Designing a minibinder for a DUF1330 protein

The surface this binder covers is part helix, part strand and part loop, a mix of nonpolar side chains, glycines and charged residues. It belongs to a DUF1330 domain-containing protein from Verrucomicrobiaceae, and the binder is a helical miniprotein of 75 residues.

Target sequence: MSLTAGDTSEKEASTKALKTESAAEQPEQKVQAKKPAYVIFTREKTLDQAELETYWKMVGASLEGHPMKVLSGYGPHEVLEGDKTEGVVIAEFPSMEAAKAWYDSPAYRAAREHRFKGAVYRGILVEATPAPQ

Starting binder: QKLFELFANYENFKEMMYVYVFIFKQKAKEEGADEDAVELIDEFEELLHNADDEEDYYEIDYYYQKLMEIFLLKQ

Here is the predicted structure of the unmutated complex.
Amino acid sequence: MSLTAGDTSEKEASTKALKTESAAEQPEQKVQAKKPAYVIFTREKTLDQAELETYWKMVGASLEGHPMKVLSGYGPHEVLEGDKTEGVVIAEFPSMEAAKAWYDSPAYRAAREHRFKGAVYRGILVEATPAPQ
Amino acid sequence: QKLFELFANYENFKEMMYVYVFIFKQKAKEEGADEDAVELIDEFEELLHNADDEEDYYEIDYYYQKLMEIFLLKQ
Repeated sequence: MSLTAGDTSEKEASTKALKTESAAEQPEQKVQAKKPAYVIFTREKTLDQAELETYWKMVGASLEGHPMKVLSGYGPHEVLEGDKTEGVVIAEFPSMEAAKAWYDSPAYRAAREHRFKGAVYRGILVEATPAPQ
Repeated sequence: QKLFELFANYENFKEMMYVYVFIFKQKAKEEGADEDAVELIDEFEELLHNADDEEDYYEIDYYYQKLMEIFLLKQ
């Protein structure tokens, strides 16, 4: 005979206390800080160094008015698995929307044409996992 | 050992240095750097643009170290 029974009753009381109206008692529930986002570029193959240099001369200006922090910028790297890459940059924006606003901005659209001519990249925009409070 | 010797080729080192041009300019704006520090950033950028031989990369590394001391390592 097991004494493991009886714990399910605590959960039923909790679910009944859910009172859907309690959401109306949470005045600041809608205020959730936007999660940061990461833009990750890996340069797979360089095609034209002069075009890449033109891109780099334009990228800084394209970021004016767009908050961004460089987390890693083509530092020494080691490929642990998969195909080689020539370099990696990781940038953090305050949100997915902020990253897209920069990526689609007229200034960056002009700059990135030189990046397209200069190299083959993989580009990924990804939302951060929330940190525990 | 010089930082550029850690890279498979000088082009990868050069691209890292272009990222640092951006970082140093960002720091200069945030801190209100004086004219001498701003000029040093501009000289660093010009060296990168014109880099051709190994001696240029030694000079780029020298500027990088100076700018690191000014903006990032003086905590």

All structures and binding changes here are computational predictions, not experimental observations.

At the start, the binder's second helix makes most of the contacts, running from target R43 and E53, past W56 and Y74, to L63, M68 and V70. The first and third helices touch the target too. Each mutant is built on and compared with the reference, meaning the best design so far, and replacements are always in the binder.

Problem: Do M16E and K29E improve complementarity at the interface?

Solution: No, predicted binding is about unchanged, and the reference stays. In helix 2, binder E16 lies against target Y74 and G75 as the methionine does, suggesting that this contact tolerates a charged tip. Farther along, position 29 gives up only a glancing touch with target E64.

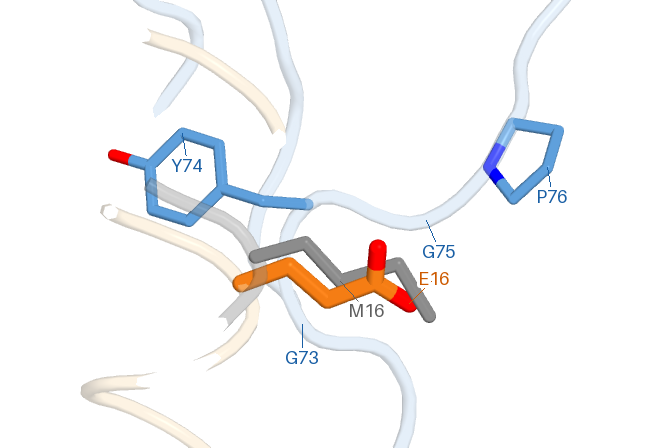
M16E beside target G73, Y74, G75 and P76, with the old side chain gray, the new one orange and the target's residues blue. Each close-up shows one of several predicted models, with close polar atoms joined by dashes; only those that persist from model to model count as bonds in the text.

Problem: Is the mutant with V19L and F22M a stronger binder than the reference?

Solution: No, it is predicted to be weaker. Binder V19, in helix 2, rests on target V70, G73 and Y74, while leucine keeps only G73. At position 22, methionine retains target G60, L63 and M68 but loses V70. Both newcomers are hydrophobic, so shape probably matters, though their effects cannot be separated.

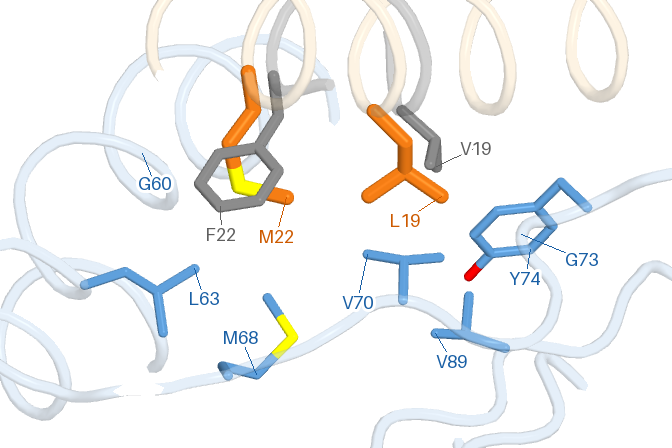
V19L and F22M with target G60, L63, M68, V70, G73, Y74 and V89.

Problem: If F7R and H49D were adopted, would they be worth keeping?

Solution: No, modelled binding declines. In helix 1, binder F7 covers target G75 and P76, whereas arginine finds no lasting partner. In helix 3, aspartate only grazes the target K57 that histidine leans on, despite their opposite charges. The binder also shifts, breaking the salt bridge from its K14 to target E53.

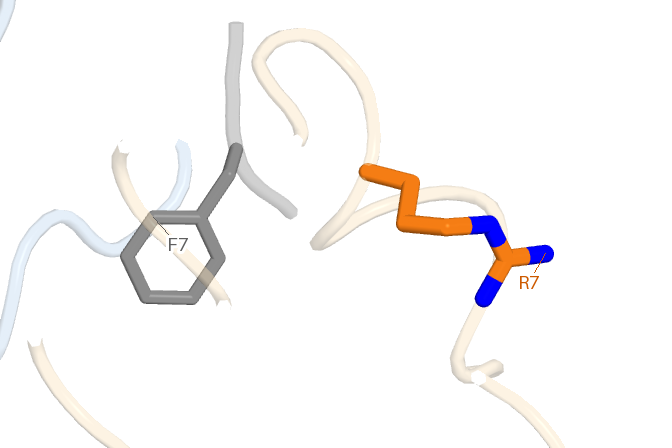
F7R, with the old binder superimposed on the new placement and no target residue near enough to draw.

Problem: Relative to the reference, is the V19G mutant a tighter or a looser binder?

Solution: Far looser, by prediction. The mutant cannot be placed reliably on the target, so its contacts are unknown. Glycine removes the side chain that meets target V70, G73 and Y74, and it tends to make helices more flexible. Either effect could contribute.

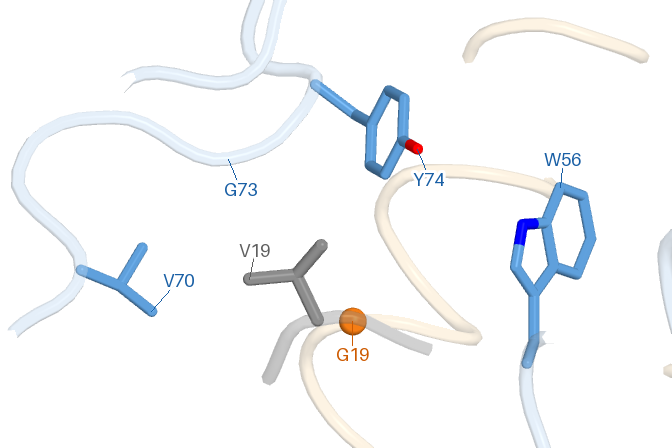
V19G with target W56, V70, G73 and Y74.

Problem: Will the target be bound less tightly after H49F?

Solution: No, it is expected to be bound more tightly, and this mutant becomes the reference. Both rings sit against target K57, so the partner is unchanged. Phenylalanine may be a better match for the hydrocarbon stem of that lysine. A close approach between two negative charges, binder E11 and target E53, also disappears, but it does so in the M16E and K29E mutant without benefit.

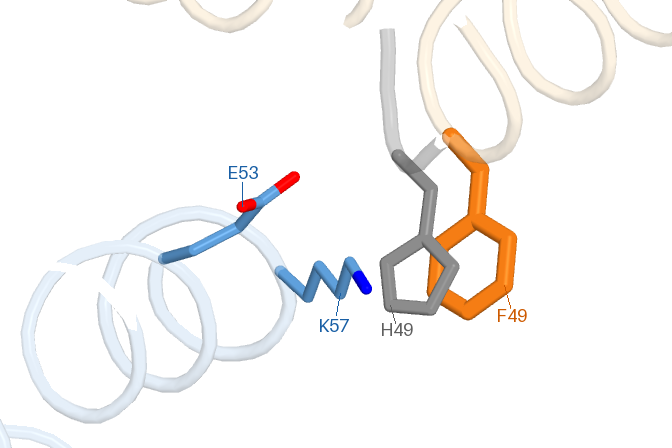
H49F with target E53 and K57.

Problem: Does Y18K improve the fit to the target?

Solution: No, computed binding worsens greatly. Binder Y18, in helix 2, lies against target W56 and K57. Lysine holds no consistent contact, and the binder sits differently. Exchanging a broad ring for a positive charge near another lysine is a plausible cause.

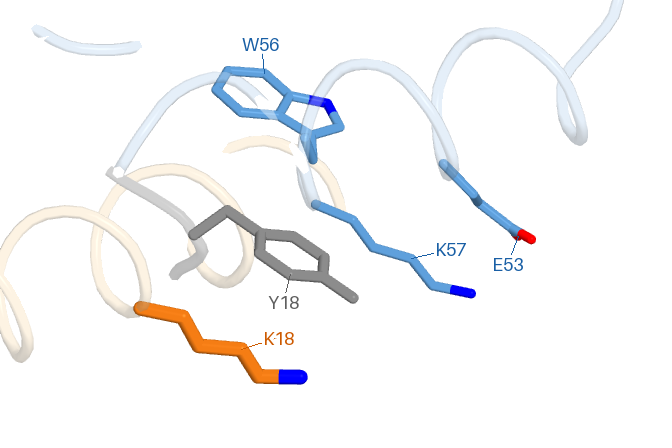
Y18K with target E53, W56 and K57.

Problem: Is the mutant with N9K and E15G a stronger binder than the reference?

Solution: Yes, it is predicted to be stronger, and both replacements carry forward. Position 9 has no stable target contact before or after. In the reference, binder E15 in helix 2 forms a salt bridge with target R43 and hydrogen bonds with W56, Y74 and Y121, while glycine merely brushes W56 and Y74. Elsewhere, binder K14 settles against target E53, and binder L6 leaves target P76.

These contacts do not readily explain the gain. Perhaps fitting a glutamate here, away from water, costs more than its bonds repay, but neither replacement is tested alone.

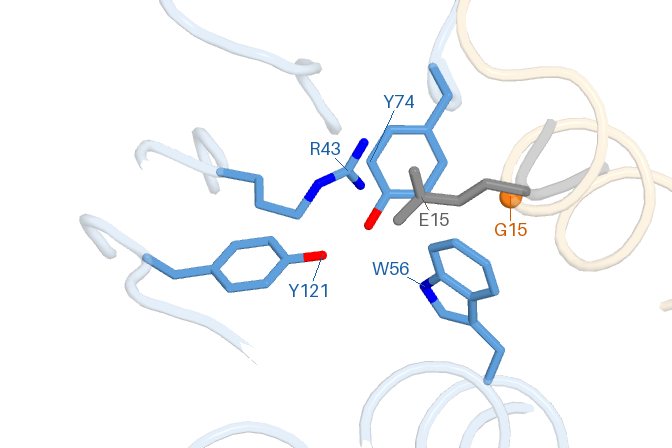
E15G with target R43, W56, Y74 and Y121.

Problem: Would M16V be worth keeping for binding purposes?

Solution: No, predicted binding declines. Valine still meets target Y74, but binder V19 loses that same tyrosine and binder I23 loses target V70. Valine branches close to the backbone, which may disturb how helix 2 is seated.

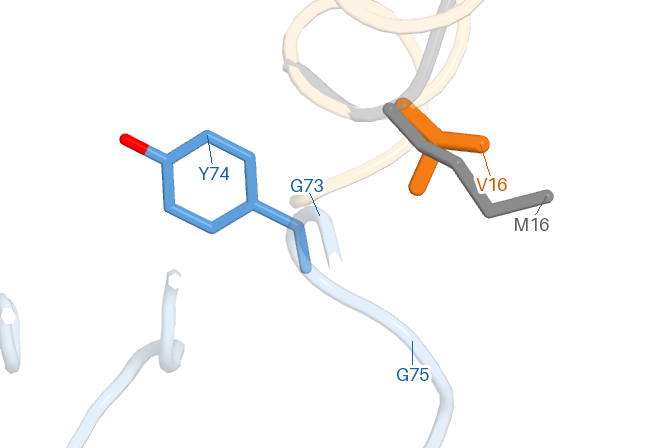
M16V with target G73, Y74 and G75.

Problem: Does the E11P mutant bind more tightly or more loosely than the reference?

Solution: Neither; modelled affinity roughly matches, and the reference is retained. Position 11 is in the loop before helix 2, where neither residue keeps hold of the target. The loop apparently accommodates proline's restricted backbone.

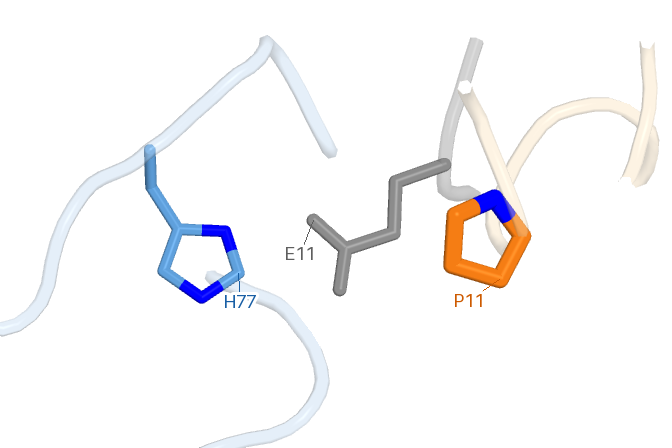
E11P with target H77.

Problem: Will the target be held less tightly after Y18E and I23Y?

Solution: Yes, far less tightly in the prediction, which yields no dependable bound arrangement. In the reference, binder Y18 contacts target W56 and K57, and binder I23, also in helix 2, contacts target V70. Losing the ring at 18 would fit the Y18K result, although a bulky tyrosine at 23 could also interfere.

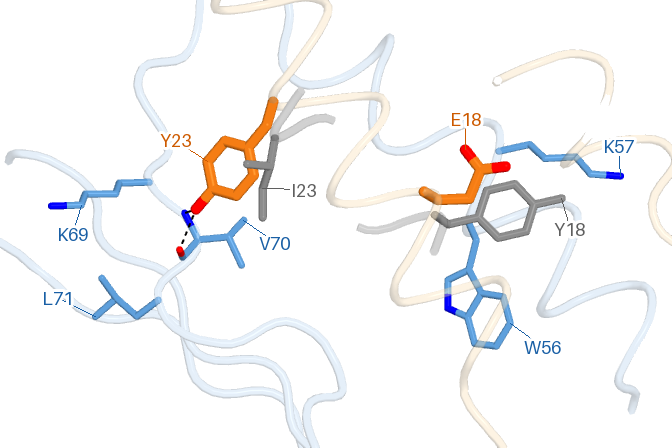
Y18E and I23Y with target W56, K57, K69, V70 and L71.

Problem: Do I23P and F49M improve complementarity with the target?

Solution: No, computed binding worsens sharply, and the binder's position becomes uncertain. The replaced side chains touch target V70 and K57, respectively. Proline lacks the backbone hydrogen that a helix needs, making damage to helix 2 a reasonable suspect, but the loss of the ring at 49 may share the blame.

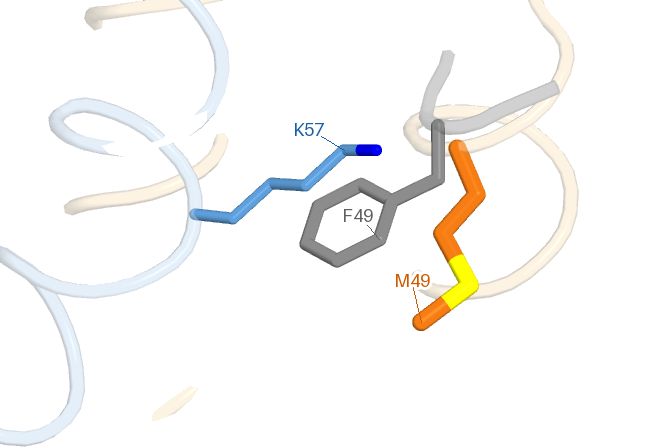
F49M with target K57.

Problem: Is the mutant with M16D and Q26W a stronger binder than the reference?

Solution: No, it is predicted to be much weaker. Locally, both helix 2 replacements look attractive. Aspartate keeps target Y74 and adds a salt bridge to R43, while tryptophan keeps the hydrogen bond to the target M68 backbone and reaches L63 and H66. However, the binder moves, and its loop residue N12 loses target Y74 and its hydrogen bonds to R43 and the E86 backbone. Those losses may outweigh the gains.

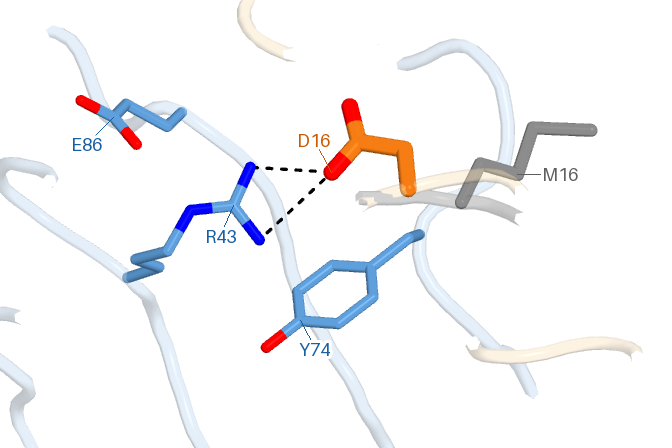
M16D with target R43, Y74 and E86, the old binder overlaid on the new placement.

Problem: If G15Y were adopted, would it be worth keeping?

Solution: No, binding is expected to decline. Where glycine hardly reaches the target, tyrosine presses against its R43, L52, W56 and Y74 and hydrogen bonds to Q49. The extra contacts do not account for a loss, though they might reflect crowding at a site better left open.

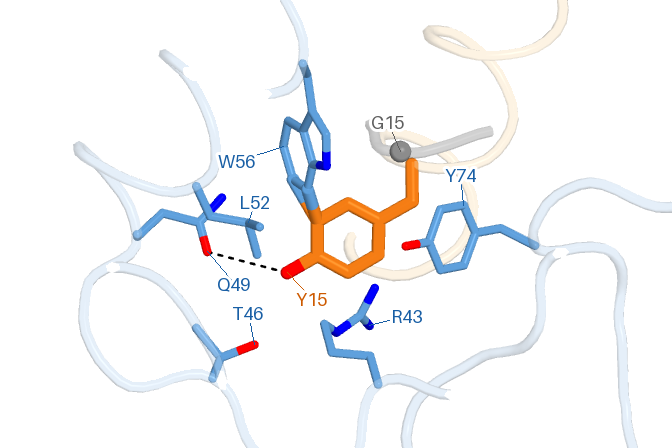
G15Y with target R43, T46, Q49, L52, W56 and Y74.

Problem: Relative to the reference, is the Q26N mutant a tighter or a looser binder?

Solution: Neither; predicted affinity is about the same, so glutamine stays. Asparagine is one carbon shorter and trades the hydrogen bond to the target M68 backbone for a faint touch. That bond seems to contribute little.

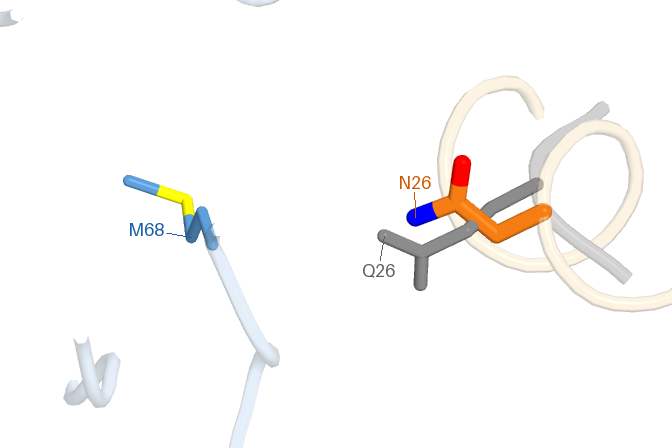
Q26N with target M68.

Problem: Will the target be bound less tightly after A8I and Y18W?

Solution: No, more tightly as modelled, and this mutant is the new reference. Position 8, in helix 1, has no persistent target contact in either form. Tryptophan at 18 keeps target W56 and K57, and its larger ring may cover them better. Binder Y10 also gains hydrogen bonds to the backbone of target Y74 and G75. The credit belongs to the pair of replacements, since neither is tried separately.

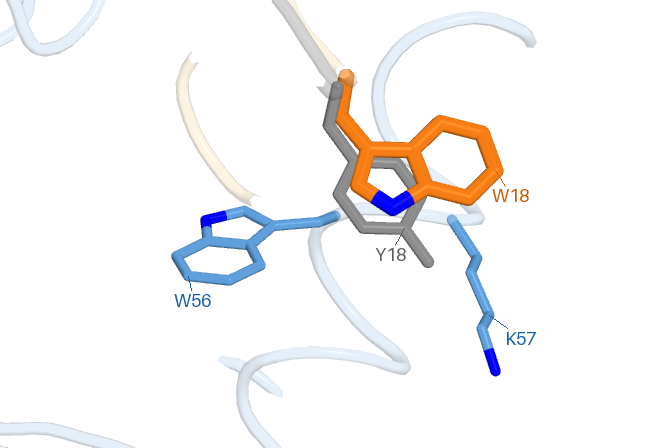
Y18W with target W56 and K57.

Problem: Do G15R and F49M improve the match at the interface?

Solution: No, predicted binding is far worse. Arginine at 15 lies against target W56 and Y74 but brings its positive charge close to target R43. Methionine at 49 still meets target K57. The binder shifts, its Y10 loses both backbone hydrogen bonds, and its K14 no longer nestles against target E53. Repulsion and crowding at 15 are likely contributors, though F49M cannot be cleared.

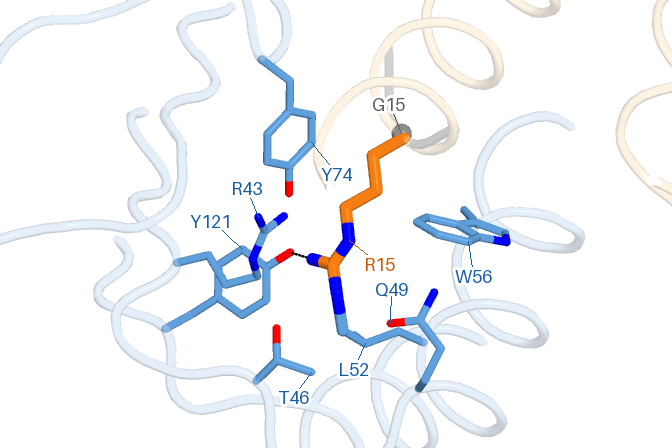
G15R with target R43, T46, Q49, L52, W56, Y74 and Y121.

The best design overall carries A8I, N9K, E15G, Y18W and H49F. It is predicted to bind far better than the starting binder, and its interface is modelled with confidence.

Final binder: QKLFELFIKYENFKGMMWVYVFIFKQKAKEEGADEDAVELIDEFEELLFNADDEEDYYEIDYYYQKLMEIFLLKQ

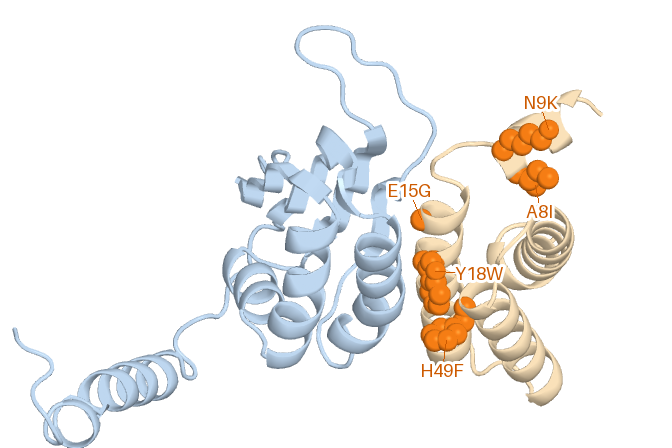
The whole final complex, with the target pale blue, the binder pale orange and the side chains that differ from the start as orange spheres.

What the predictions favor for this target is a helix with a well-shaped nonpolar face. That means a large aromatic ring at binder position 18 against target W56 and K57, and valine at 19 over target V70, G73 and Y74. Binder F22 and I23 extend this face across the patch formed by target L63, M68 and V70, while phenylalanine at 49 meets target K57 from the third helix.

Around that core, the favored design has binder Y10 and N12 hydrogen bonding to the target backbone, with N12 also reaching target R43. Binder K14 and K29 pair with target E53 and E64, although none of these polar roles is tested alone. Position 15 does best with glycine among the residues tried, and position 16 appears to prefer a long, flexible side chain beside target Y74. Positions 11 and 26 allow some variation.

The predictions argue against charge at 18, glycine at 19, bulk at 15, valine at 16 and, probably, proline within helix 2. They also caution against adding local contacts that displace the rest of the binder.